User: How does a small protein grip the exposed edge of a beta sheet, where backbone groups seek hydrogen bonds amid both greasy and polar side chains? The target is an RNase H type-1 domain-containing protein from Brassica.

Target: MIPPQVQASNNDVNQVLSLGNICLLDGSWTASDRFSGCGWVWMDNREDIQLMGTRNFTRCESALHSEVEALRWAMENMLQHSSCQSFGTDCKELIAMINESQEWPRFATELEKIETLQICFPDFKITHVPRMRNQLPGFFS

Starting minibinder: QNKEEIVEAIDEFLEDASELLKKGEYGAIIFKLSDLHDFLIENFDYPFEIVMKIKDNPVILRITIIE

Structure prediction before any mutation:
Amino acid sequence: MIPPQVQASNNDVNQVLSLGNICLLDGSWTASDRFSGCGWVWMDNREDIQLMGTRNFTRCESALHSEVEALRWAMENMLQHSSCQSFGTDCKELIAMINESQEWPRFATELEKIETLQICFPDFKITHVPRMRNQLPGFFS
Amino acid sequence: QNKEEIVEAIDEFLEDASELLKKGEYGAIIFKLSDLHDFLIENFDYPFEIVMKIKDNPVILRITIIE
């Protein structure tokens, strides 16, 4: 029988990899589409899906613009419908934009909207989620 | 015209999703929503959003035209 000696030490790793109580988000864009899109899925602490949204809108300038709009819209919905303050994205540039907004002047207007929303999220967190673990919102975007 | 087809698709989704929720088949609900979304994209000329609450039965769907 394998001794249970490491279960407690592995909890930190499991919590870092956990997707519970998180809103996963994704943006979509193709040059040929009339619309850009975005989607999000809120999963509770048990990783059960509680709420999801999909939205299309007039085509954005770029894929990054659709990722930023996905976050803005996800945050708006979490404020209205959830206590969730954690967001997951497979877009590392989006995380960089949140952390270093002055380095992204082309997105200043969009990032100001997000910064305004962040005031309402005292425990706001945005985390990179590998693409293989972020497939649910992609079905809608 | 297309409005009758849209109403039928939404009604069919709601019936199917509510039955699937009773069975706890959340993945199947997600696939059905994706099918509805694809159908609506082809049949609306306006941007729209869908917000779906799954937790409770029946499933609640809100579709809003964006301008």

Model: The binder pairs its first strand with target residues Gln50 to Asn56 and rests its second helix alongside. All structures and binding outcomes here are computed predictions, with nothing measured.

User: Rate F48Q as positive, negative or null for predicted affinity.

Model: Strongly negative, most likely. Binder strand residue Phe48 touches target Asn56 and hydrogen-bonds to it through the backbone. With glutamine, no reliable complex emerges. Glutamine could make the same backbone bonds, so the ring probably helps hold the strand in place.

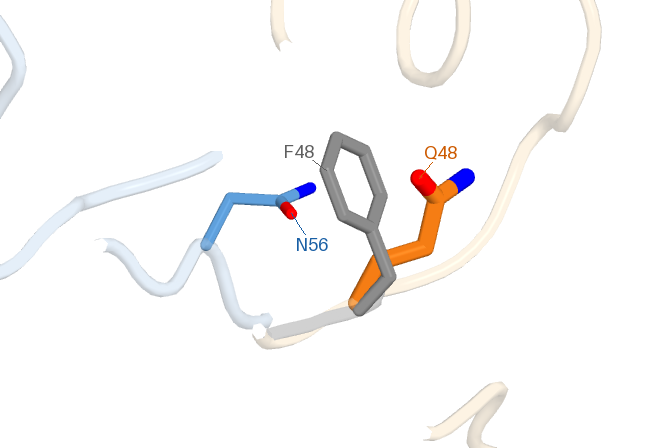
F48Q beside target Asn56, with the old side chain gray, the new one orange and target residues blue. Here and below, any dashes link polar atoms that lie close in one sampled model; the discussion ignores those that don't recur across predictions.

User: Is F48I+I50S predicted to improve on the running best?

Model: No, a large step backward. Binder Ile50 pairs with and leans against target Thr54, next to the Phe48 contact. The variant has no dependable placement. Removing both a ring and a hydrophobic side chain may loosen the strand, though their effects are inseparable.

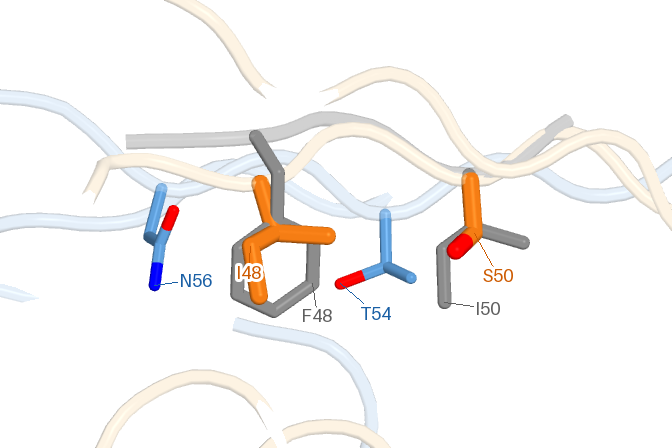
F48I+I50S with target Thr54 and Asn56.

User: Does E49L+M52E+K53R disrupt the modelled association?

Model: Yes, severely. Along the binder strand, Glu49 bonds to target Arg55 and Trp73, Met52 meets the target's own Met52, and Lys53 touches target Leu51. No convincing arrangement remains. Placing a carboxylate against methionine is one plausible cost.

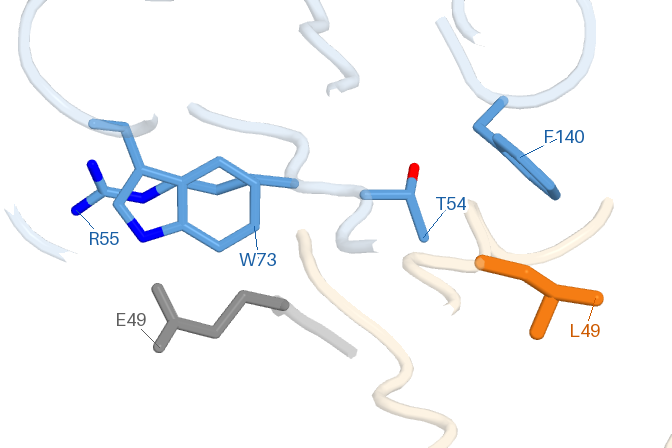
E49L laid onto the earlier pose, near target Arg55 and Trp73.

User: How does L33F+E49N+M52E rate for predicted affinity?

Model: Negative, most likely. The binder docks differently: helix position 33 trades target Met52 and Phe140 for Thr54, Arg55 and Asn56, while binder Asn49 and Glu52 make no stable contact. That suggests the original strand pairing is disturbed.

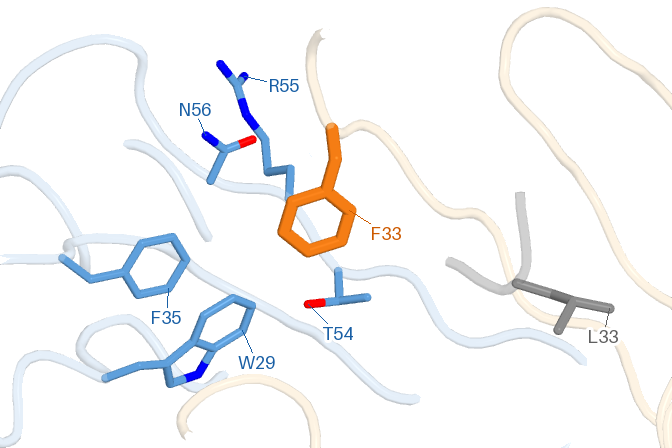
L33F near target Thr54, Arg55 and Asn56, with the old binder laid onto the new pose.

User: Would L33N+Y46F+F48Y be expected to beat the running best?

Model: No, it falls far behind, with no trustworthy docking. Binder Leu33 loses the hydrocarbon that meets target Met52 and Phe140, and Phe48 gains a hydroxyl; loop residue Tyr46 has no lasting target contact to lose. Added polarity at 33 or 48 may be responsible.

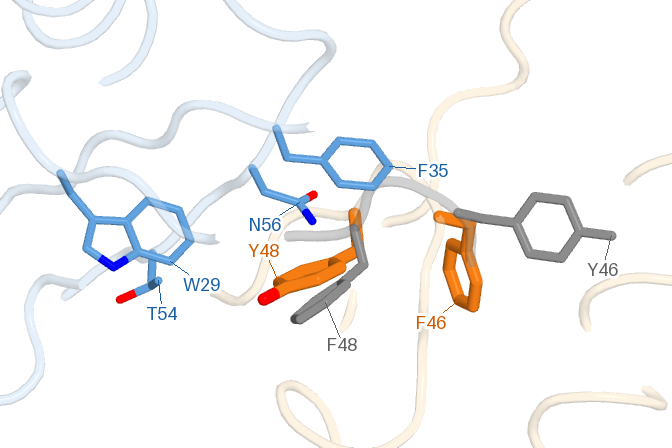
F48Y+Y46F near target Phe35, Thr54 and Asn56.

User: Does H37F+P47E disrupt predicted association?

Model: No, it promotes it, and this becomes the running best. On the binder helix, His37 touches only target Thr54, whereas Phe37 spreads across Thr54, Arg55 and Asn56. In the loop, Glu47 keeps proline's contact with target Phe57 and adds hydrogen bonds to Thr58. Broader coverage and new polar bonds could both contribute.

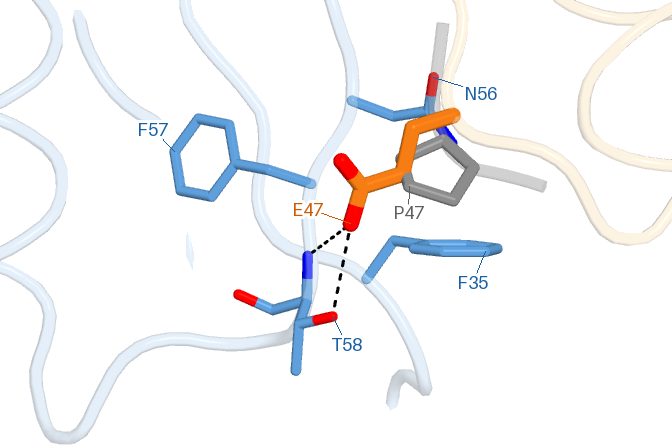
P47E with target Phe57 and Thr58.

User: What is the predicted effect of M52L on affinity?

Model: Positive, most likely, and it is carried forward. Binder Leu52 keeps the backbone pairing and side-chain contact with target Met52, while binder Leu33 regains a contact with target Phe140. The contacts differ little; perhaps the less flexible leucine settles more easily.

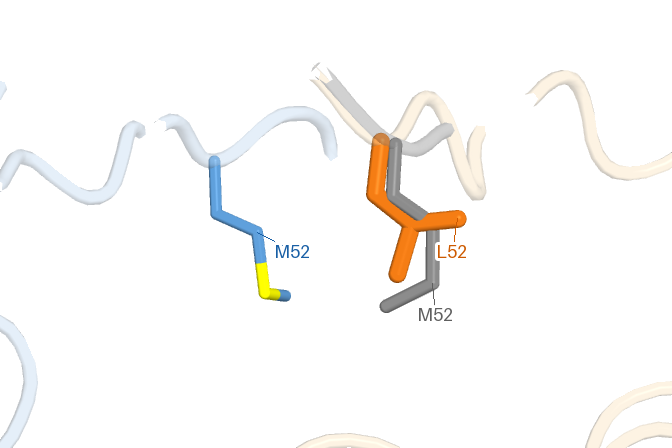
M52L against target Met52.

User: Is K53L+I54H a predicted improvement?

Model: No, a major setback. Binder Leu53 adds target His81 to lysine's contact with Leu51. Just past the strand, His54 keeps isoleucine's backbone pairing with target Gln50 and adds a hydrogen bond to Ile49. Binder Val51 loses target Leu51, but the contacts hardly explain so large a drop.

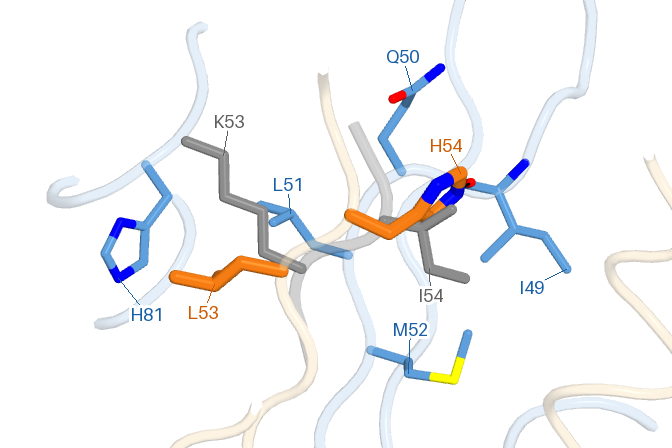
I54H+K53L with target Ile49, Gln50, Leu51 and His81.

User: Does F37Y+E49F disrupt association in the model?

Model: Yes, badly. Binder Tyr37 gains hydrogen bonds to the backbone of target Arg55 and Asn56. Binder Phe49 still touches target Arg55 and Trp73, without glutamate's salt bridge and hydrogen bond. The helix loses contacts with target Phe140, so the bulkier residues may shift its seating.

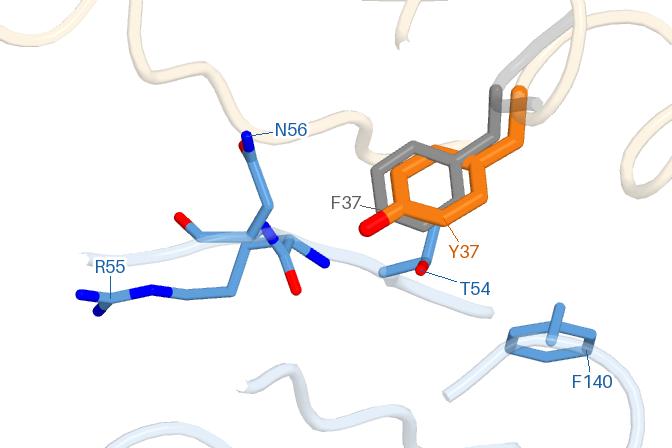
F37Y near target Thr54, Arg55, Asn56 and Phe140.

User: Rate L52R for predicted affinity.

Model: Strongly negative, most likely. Binder Leu52 lies against target Met52, and with arginine no credible complex forms. As with the designs carrying glutamate here, a charge seems ill-suited to this greasy spot.

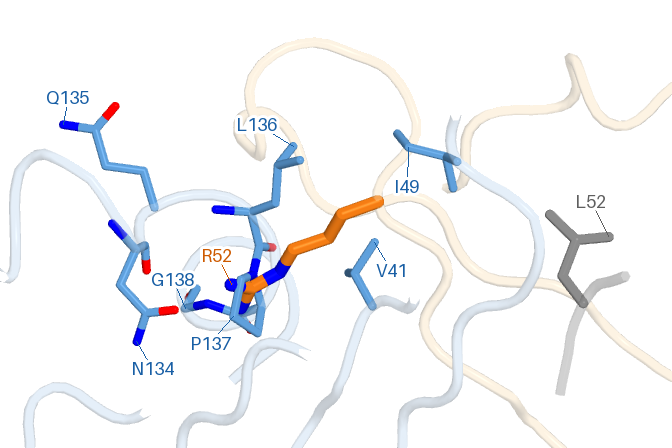
L52R laid onto the earlier pose, near target Val41, Ile49 and Leu136.

User: Is E49K expected to improve on the running best?

Model: No, roughly equal, so Glu49 stays. Binder Lys49 still lies against target Arg55 and Trp73, but replaces the salt bridge with a like charge near Arg55 and Arg72. Binder Ile54 gains contacts with target Ile49 and Met52, which may compensate. The bridge appears dispensable.

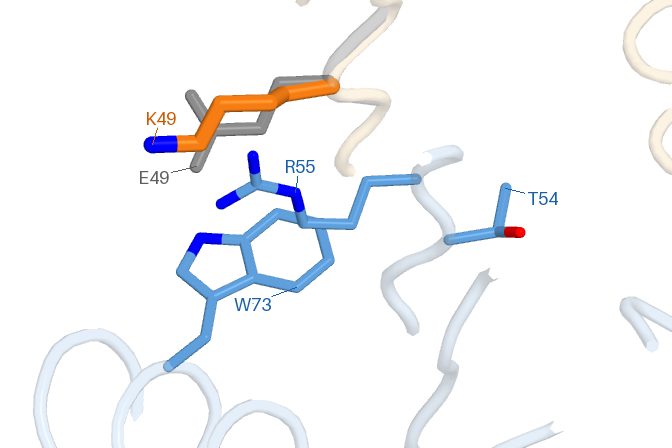
E49K beside target Arg55 and Trp73.

User: Does F37L+F48L+I50Y disrupt the computed association?

Model: Yes, severely, leaving the placement uncertain. Binder Phe37, Phe48 and Ile50 all meet the target stretch from Thr54 to Asn56. Shrinking two rings while enlarging position 50 probably spoils their joint fit.

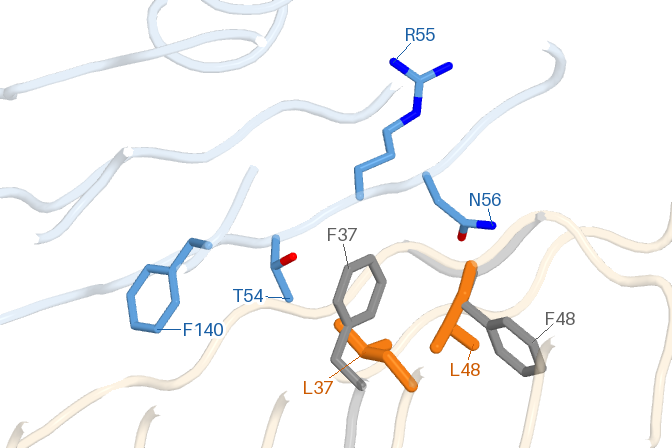
F37L+F48L near target Thr54, Arg55 and Asn56.

User: Is I41Q+Y46K positive, negative or null for predicted affinity?

Model: Positive, most likely, making it the running best. Binder helix residue Ile41 touches target Phe35 and Asn56; glutamine keeps the former and hydrogen-bonds to the latter, plausibly suiting that polar amide. Binder Lys46 retains the backbone bond that Tyr46 by now makes to target Asn56. Binder Tyr26 also reaches target Asp48 and Ile49, so credit is uncertain.

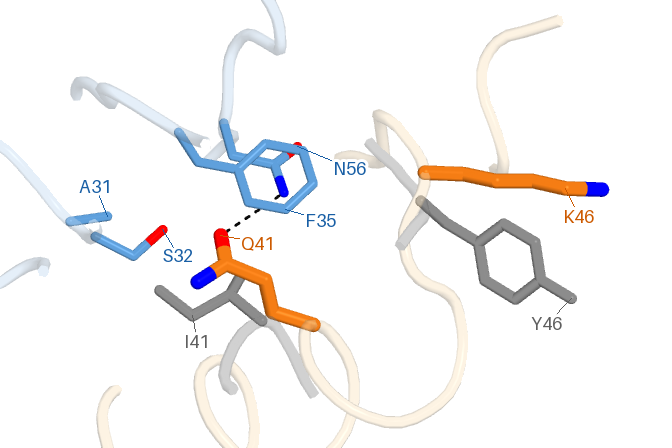
I41Q+Y46K with target Phe35 and Asn56.

User: Is D45M+F48Y+K55H predicted to be better than the running best?

Model: No, much worse. In the binder's loops, Met45 touches target Arg34 without aspartate's salt bridge, and His55 hydrogen-bonds to target Gln50 but loses lysine's backbone pairing. Binder Tyr48 keeps its backbone bonds to target Asn56, yet loses the side-chain contact. Any of these losses could matter.

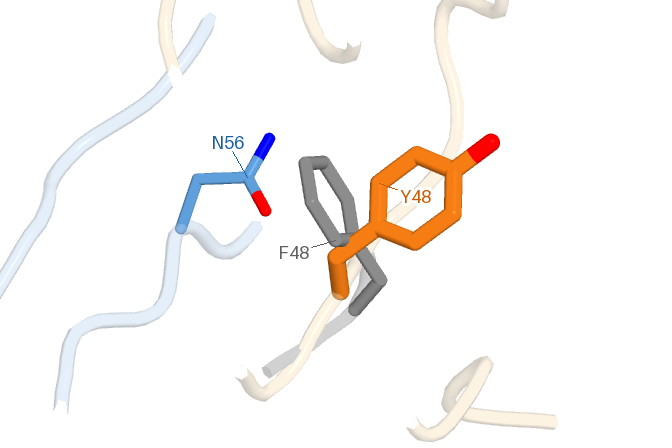
F48Y beside target Asn56.

User: Does L33F+S34M+K53R disrupt modelled association?

Model: No, it promotes it, and all three changes are kept. Binder Phe33 covers target Met52, Gly53 and Thr54, where leucine meets Met52 and Phe140. Binder Ser34 only grazes target Phe139, while Met34 reaches Trp29 and Thr54. Binder Arg53 keeps the contact with target Leu51. The helix probably fills the space better. L33F and K53R also occur in losing designs, so accompanying changes matter.

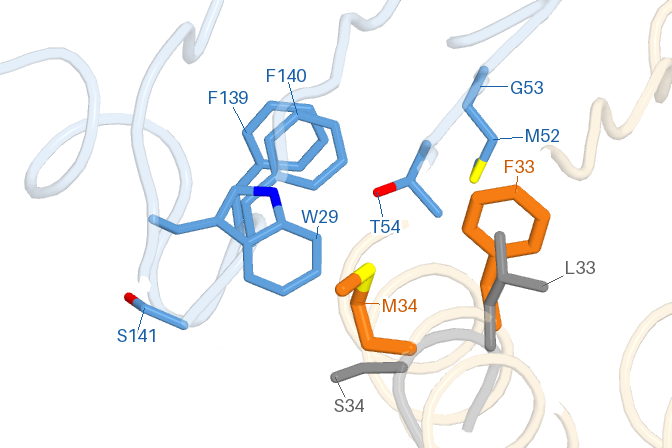
L33F+S34M with target Trp29, Met52, Gly53 and Thr54.

User: How does F33S rate for predicted affinity?

Model: Negative, most likely. Binder Ser33 scarcely reaches target Met52 and gives up Gly53 and Thr54, while binder Lys55 loses its backbone pairing with target Gln50. This lone change supports a role for the ring, presumably covering the surface that glycine leaves open.

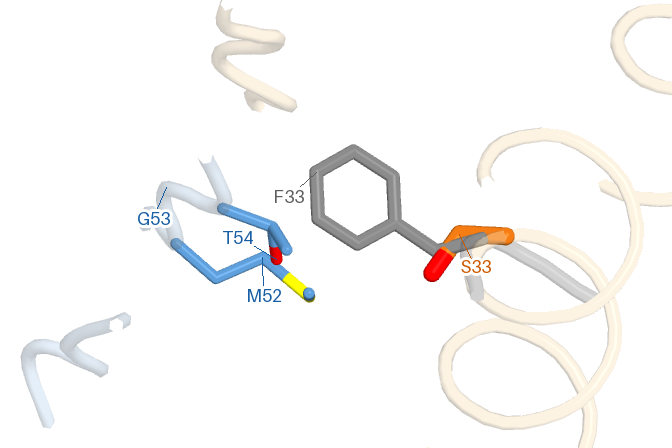
F33S near target Met52, Gly53 and Thr54.

User: Is Y26W+L52V a predicted improvement?

Model: No, a step backward. On the binder helix, Trp26 keeps tyrosine's contacts with target Asp48 and Ile49 and adds a hydrogen bond to Asp48. Binder Val52 still pairs with target Met52, but binder Ile30 and Ile50 lose their side-chain contacts with target Met52 and Thr54, respectively. Valine may be too short, or tryptophan too bulky.

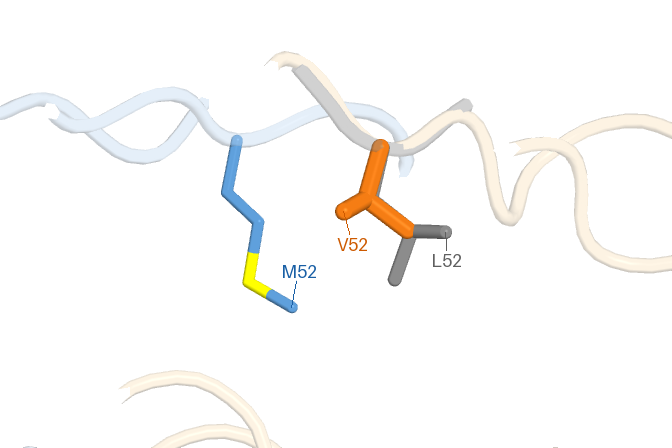
L52V against target Met52.

User: Which design is best overall, and what does this target want?

Model: The best carries L33F+S34M+H37F+I41Q+Y46K+P47E+M52L+K53R. It is predicted to bind far better than the start, with a confidently modelled interface.

Final binder: QNKEEIVEAIDEFLEDASELLKKGEYGAIIFKFMDLFDFLQENFDKEFEIVLRIKDNPVILRITIIE

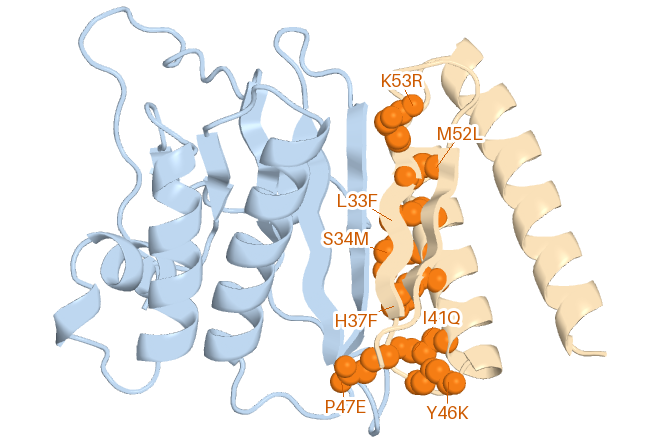
The final complex, with the target pale blue, the binder pale orange and side chains that differ from the start as orange spheres.

The predictions favor a binder strand paired with target Gln50, Met52, Thr54 and Asn56, with phenylalanine at binder position 48, isoleucine at 50 and leucine at 52. On the helix, they favor large hydrophobic side chains: Phe33, Met34 and Phe37 covering target Trp29 and Met52 through Asn56. Polar groups suit the rim, with binder Gln41 bonding to target Asn56, Asp45 to Arg34, and Glu47 to Arg55 and Thr58, though none is tested alone. Binder position 49 tolerates either charge.

They disfavor charge at binder position 52, a small polar residue at 33, and replacing Phe48, where every substitution tried belongs to a much poorer design. An extra hydrogen bond alone is no assurance of better predicted binding.